The target is an LRAT domain-containing protein from a viral metagenome, possibly a single domain of it.

Target sequence: MTKYSIKILKTPMVEFLPHINLHHVVILKEKEKKKEKSSIYAIDFTPIDQHKIETLKNLLSGKHVPAEIRVIPILKSSFDNEEALFNEWELKREKPRKPIVLPILDGWRSDTIHLYNHNCQHFSRFLKQKILDDQ

Starting minibinder sequence: NSEEEDKMILKEWRITRSILLTILDIVEKNIDKFSEKQTRSILDTVYQTILIWREILDEHGLSEEAQQ

A model of the two together, with the target as the first chain:
């Protein structure tokens, strides 16, 4: 059984409003890694095309829009250093990446996002609850 | 929070949503008059305003009513 430590980073979405931290990035650390190193992942759930007018119109109209889960391995930062975690996540979030499959993500409908009832905050709550249920 | 506060929050959101949709329509119809950087800045601002209001509505338990 894989056990996880979990942390939620609330990140700014606009640099000129740095005190508004509305996006959730989930940090997972695997506890039962068989090798000497633990694996750390930064995970979020976000619209694919947030810079398209149609995407924003659909969000405002209460429609589902295309979305994705991004799983980014954290290689240089410690789980306890939130500034380092954010910086490594921010640097890597827009780069091409190989798909990573984590069984803990099973059961989340990841193809679309909805402003009110299926968003990044619901995703972070889902993962917290799944970790609690597995312990 | 009172029922009067909830009604005011919903009214302000509905006005804000209408303004945001109007901004998006103006940008779409005049896309050739904006640089790519200007367009991206406007869309980032619209998206952040949406997220700010999502948080306000969720904090007051109004997310479901806001869809109506």

All structures and outcomes here are computed predictions rather than measurements, and real binding may differ.

Trial 1 makes the binder edits E28→R and V46→I, and ranks about level with the starting design, which remains the baseline. On helix 1, E28 forms a salt bridge with target K57. Arginine puts a like charge there instead, but still rests against target I53. On helix 2, either valine or isoleucine meets target L56. The salt bridge seems dispensable, unless the two edits offset each other.

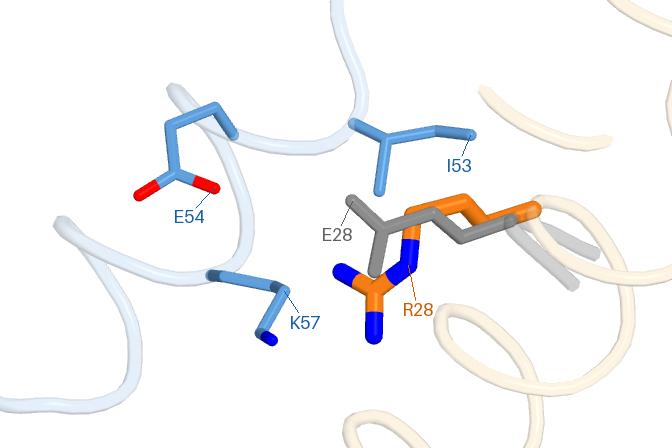
E28→R beside target I53, E54 and K57, with the old side chain in gray, the new one in orange and target residues in blue. Each close-up shows one of several predicted models, with close polar atoms joined by dashes; only those that persist from model to model count as bonds in the text.

In trial 2, L20→D and I50→V greatly reduce predicted binding. In the baseline, both binder residues lie against target L60, and I50 also reaches target L115. The variant cannot be placed reliably on the target. Burying a carboxylate against leucine is a plausible cause, though the shorter valine may contribute.

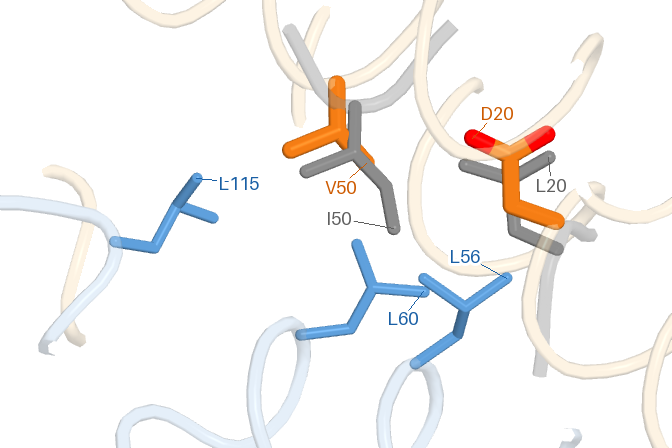
L20→D and I50→V with target L56, L60 and L115.

Trial 3 combines L24→E with L57→F and ranks far lower. Binder L24 normally sits among target I53, L56 and K57, whereas binder L57 only grazes target Y116. No dependable pose emerges, so the new contacts are unknown. A charge in the largely nonpolar setting of position 24 is the likelier problem, but neither edit is tested alone.

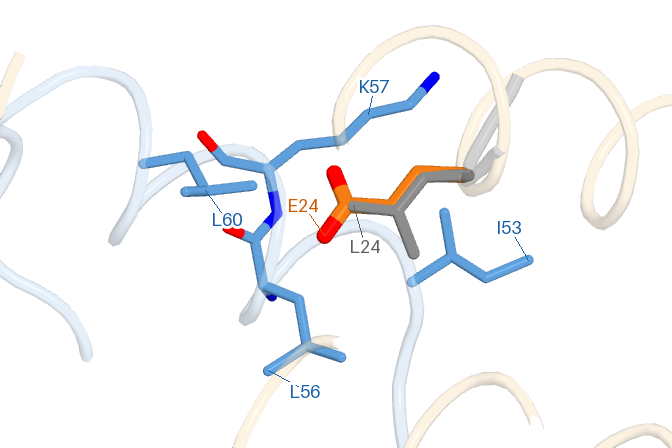
L24→E laid onto the baseline pose, with target I53, L56, K57 and L60.

Trial 4, E28→D alone, leaves predicted binding essentially unchanged, and the baseline keeps E28. The shorter acid still touches target I53 but no longer pairs with target K57. This isolated edit suggests that the salt bridge adds little, as is common for charge pairs that compete with water.

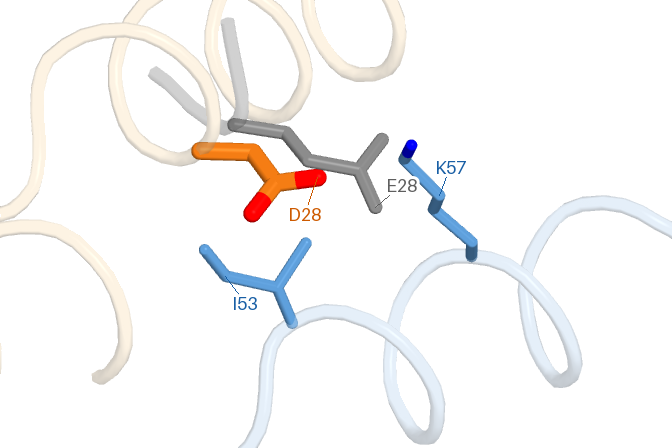
E28→D next to target I53 and K57.

With R54→Q, trial 5 ranks higher and becomes the baseline. Arginine at this helix 2 position simply leans on target L115. Glutamine keeps that contact, hydrogen bonds to the L115 backbone and meets target N119. Nearby, binder W13 trades target L60 for packing against L115 and Y116, while binder I50 trades target L115 for L59. A compact, neutral amide appears to suit this stretch of backbone better than a long cation does.

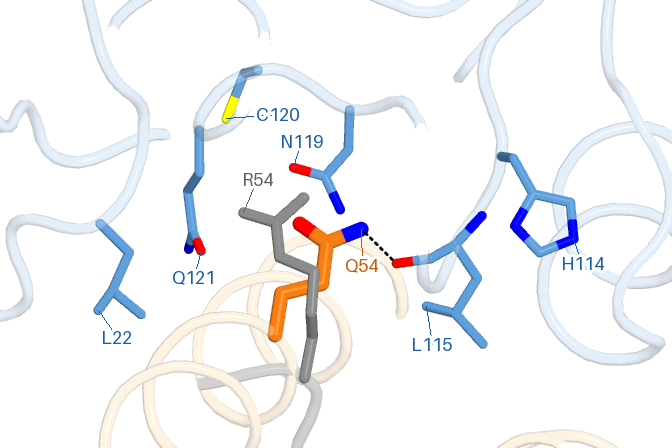
R54→Q among target H114, L115, N119 and Q121.

Trial 6 introduces Q48→S and S63→M, and the result is expected to be a stronger binder. Both edits are carried forward. Binder Q48 contacts target M13 and V14 and hydrogen bonds to the M13 backbone, whereas serine only skims this area. On helix 3, methionine settles against target Y116, which S63 scarcely reaches. Covering the aromatic ring with a flexible, nonpolar side chain could explain the gain, although the credit cannot be divided between the edits.

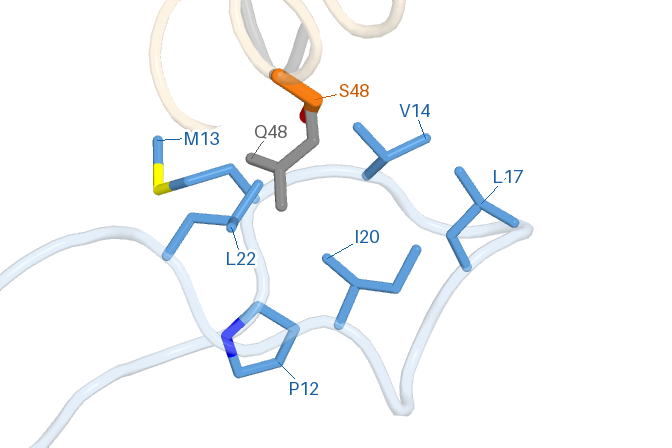
Q48→S near target M13, V14, I20 and L22.

For trial 7, the edits are R17→M and L24→W, and predicted binding is sharply reduced. Binder R17 loses its hydrogen bond to the backbone of target L60, and the pose shifts. M17 now lies by target Y116, while W24 leaves the leucine's site at target I53, L56 and K57 for L60, L115 and Y116. Binder W13 loses its hold on target L115 and Y116. Tryptophan may be too bulky for the original site, and removing the arginine may make sliding easier.

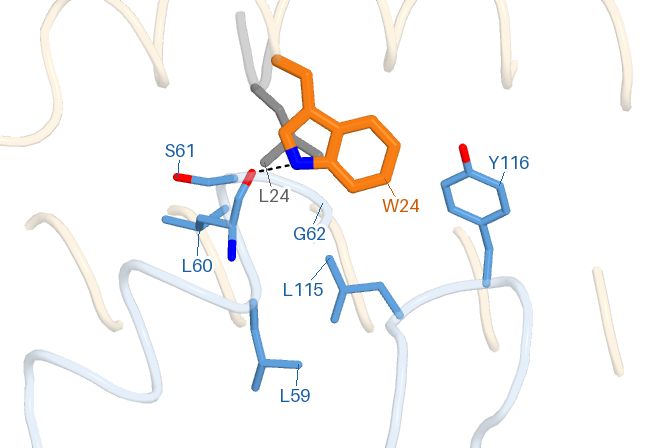
L24→W with target L60, L115 and Y116, the old binder laid onto the new pose.

Trial 8, with L20→E and I50→A, ranks far below the baseline. The original side chains both cover target L60, with I50 also against target L59. In the shifted pose, E20 only brushes target Y116, A50 meets target L115, and binder R17 and L21 come off target L60. Together with trial 2, this suggests that the patch does not tolerate an acid at position 20 combined with a smaller residue at 50.

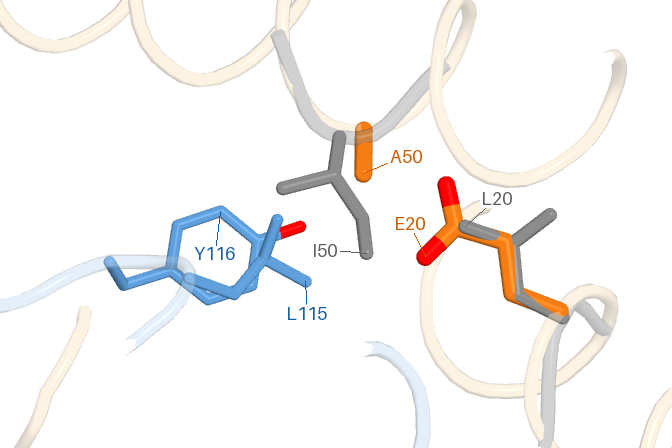
L20→E and I50→A with target L115 and Y116, the old binder laid onto the new pose.

Trial 9 pairs E55→D with Q67→E. Predicted binding is improved, and both edits join the baseline. Like the glutamate before it, D55 forms a salt bridge with target K10 and a hydrogen bond with target Q121. Position 67 stays against target Y116. Elsewhere, binder D44 gains packing with target H51, and binder Y47 loses target M13. The shorter acid may hold the same partners with less flexibility to give up, but the contacts do not clearly explain the gain.

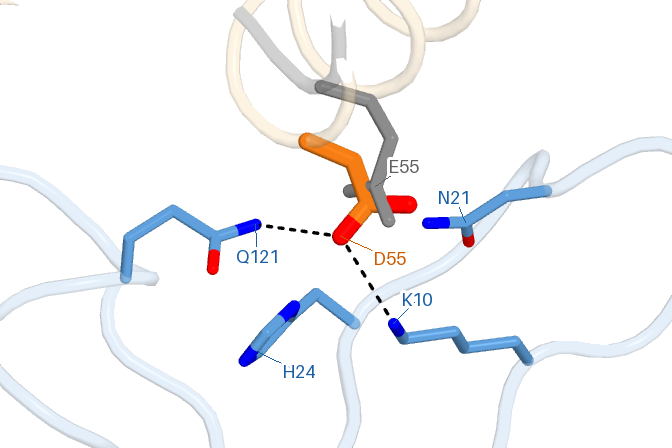
E55→D with target K10, N21, H24 and Q121.

M63→S and A66→F, in trial 10, give what is expected to be a much weaker binder. Serine gives up most of the methionine's contact with target Y116, while phenylalanine touches that ring as alanine did. Despite some new contacts along helix 1, binder R17 loses its hydrogen bond to the target L60 backbone, and binder D55 loses its salt bridge to target K10. Bulk at position 66 apparently cannot stand in for methionine at 63, and may itself disturb the fit.

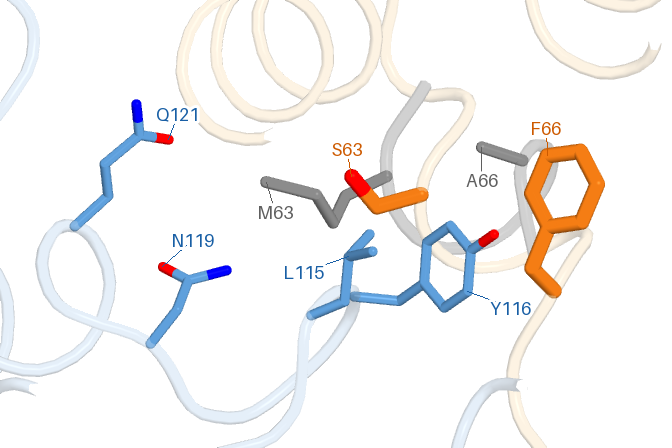
M63→S and A66→F beside target L115, Y116, N119 and Q121.

Trial 11 tests S48→V alone, which ranks far lower. In the current baseline, S48 sits against target L22 and hydrogen bonds to its backbone. Valine has no hydroxyl for that bond and contacts target V14 and I20 instead. Losses spread along helix 2, including the link from binder R40 to target E94 and that from binder Y47 to target L59. Both serine and glutamine can bond to target backbone from here, so the position seems to favor a polar side chain.

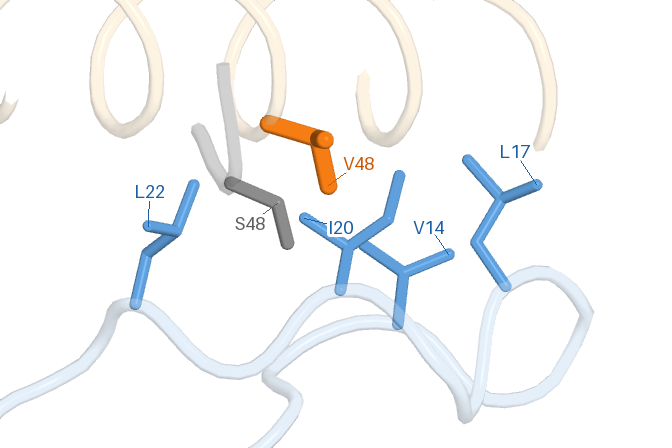
S48→V among target V14, L17, I20 and L22.

In trial 12, R40→A comes with E67→I, and predicted binding is greatly reduced. Binder R40 lies along target H51 and forms a salt bridge with target E94. Alanine loses the bridge and hardly reaches the histidine. Isoleucine at 67 preserves the contact with target Y116. The visible loss is therefore at position 40, though removing the charge at 67 may also matter.

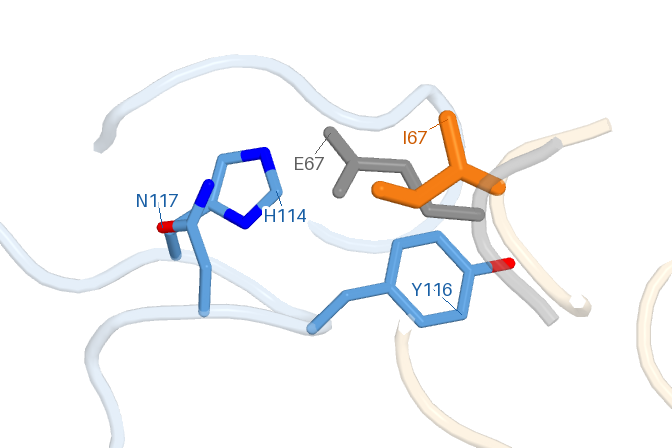
E67→I near target H114, Y116 and N117.

Trial 13 carries E28→R and L51→N, and is expected to be a far weaker binder. In the baseline, E28 pairs with target K57 and binder L51 rests on target H23, but the variant has no trustworthy pose to compare. Since R28 is tolerated in trial 1, suspicion falls on N51, which offers less nonpolar surface than leucine and is less favorable in a helix.

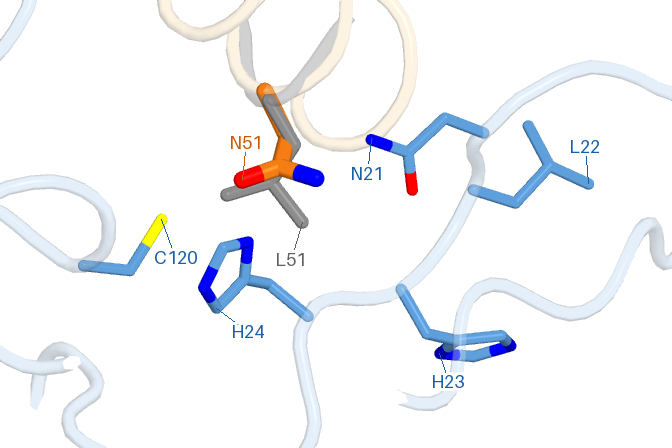
L51→N laid onto the baseline pose, with target N21, L22, H23, H24 and C120.

With R17→F and Y47→I, trial 14 ranks lower. Phenylalanine stays against target L60 but cannot make the arginine's hydrogen bond to its backbone. Binder Y47 spans target P47, Q50, L56 and L59. Isoleucine keeps target Q50 and L56 and adds H51, but falls short of P47 and L59. Either the missing bond or the shorter reach could account for the drop.

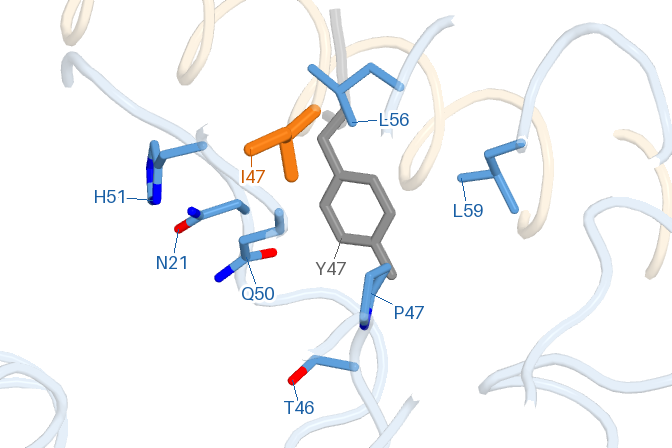
Y47→I with target P47, Q50, H51, L56 and L59.

Trial 15 repeats R17→F, this time with D58→M, and predicted binding is reduced. Binder D58 touches target Q121 and forms a salt bridge with target R125. Methionine lies across target Q121, H122 and R125 without pairing charges. F17 again lacks the backbone hydrogen bond, a loss shared with trial 14 that may underlie both results. The methionine's wider contact does not rescue the design, and its own effect is unresolved.

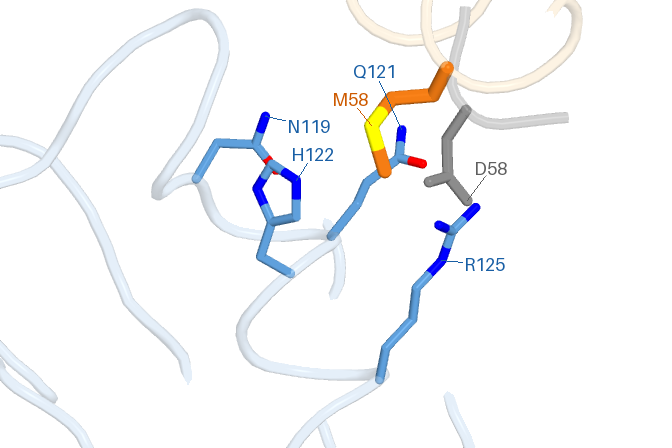
D58→M beside target N119, Q121, H122 and R125.

The edits in trial 16 are L43→A and E67→Y, and a weaker binder is expected. Binder L43 nestles among target H51, K52, I53 and L56, of which alanine retains only H51. Tyrosine at 67 keeps target Y116 and adds target H114. The likely reading is that extra contact on helix 3 does not repay the hydrophobic packing removed from helix 2.

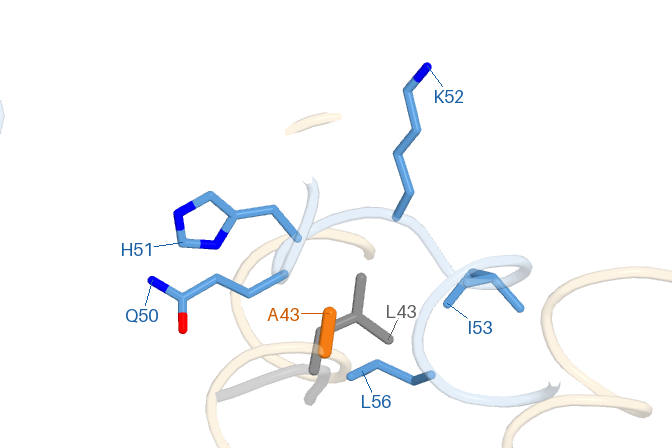
L43→A among target Q50, H51, K52, I53 and L56.

Trial 17 makes the reversion E67→Q and ranks about the same, so E67 stays. Acid and amide both rest against target Y116, and the charge appears to matter little. Because this undoes half of trial 9 at no clear cost, it points to E55→D as the main source of that gain.

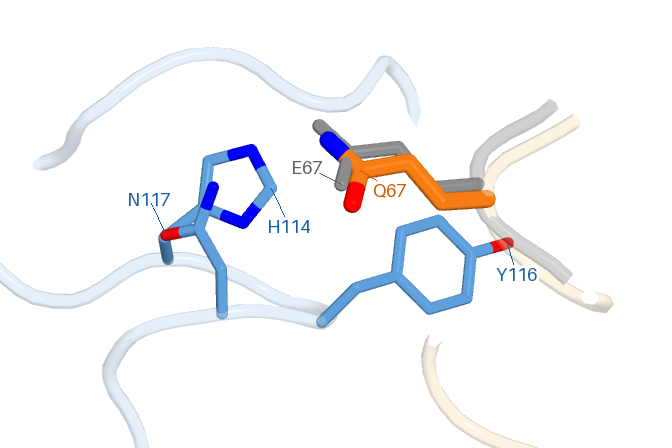
E67→Q with target H114, Y116 and N117.

The best design overall is the baseline from trial 9, carrying Q48→S, R54→Q, E55→D, S63→M and Q67→E. It ranks far higher than the start, and its interface is predicted with confidence.

Final sequence: NSEEEDKMILKEWRITRSILLTILDIVEKNIDKFSEKQTRSILDTVYSTILIWQDILDEHGLMEEAEQ

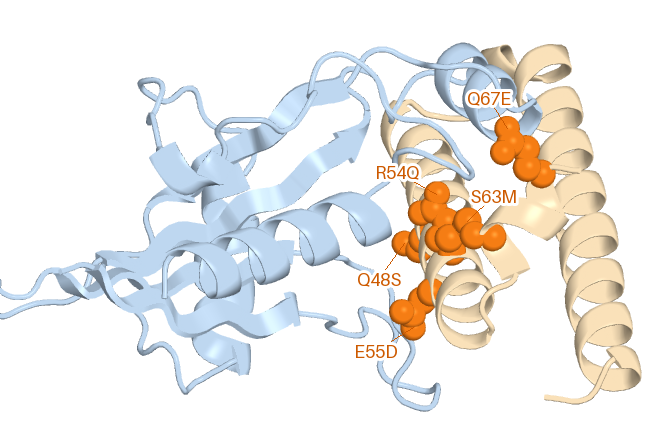
The final complex, with the target in pale blue, the binder in pale orange and side chains that differ from the start as orange spheres.

The predictions favor a binder that covers target I53, L56, L59 and L60 with well-fitted hydrophobic side chains: L20 and L24 on helix 1, and L43, Y47 and I50 on helix 2. Binder L51 extends this face to target H23. Around target Y116, the favored arrangement is binder W13, M63 and a small A66. Most of these preferences are inferred from paired edits.

The clearest evidence concerns polar binder positions. The predictions favor a hydrogen-bonding residue at 48, with serine meeting the target L22 backbone, glutamine at 54 for the target L115 backbone, and a short acid at 55 for target K10 and Q121. Binder R17, R40 and D58 also seem worth keeping for their links to the target's L60 backbone, E94 and R125, respectively. There is more freedom at binder position 28, at 46 (valine or isoleucine) and at 67 (glutamate or glutamine).

The predictions disfavor valine at binder position 48. They also disfavor designs that put acids at 20 or 24 or asparagine at 51, shrink 43, 47 or 50, or place large aromatic rings at 24 or 66.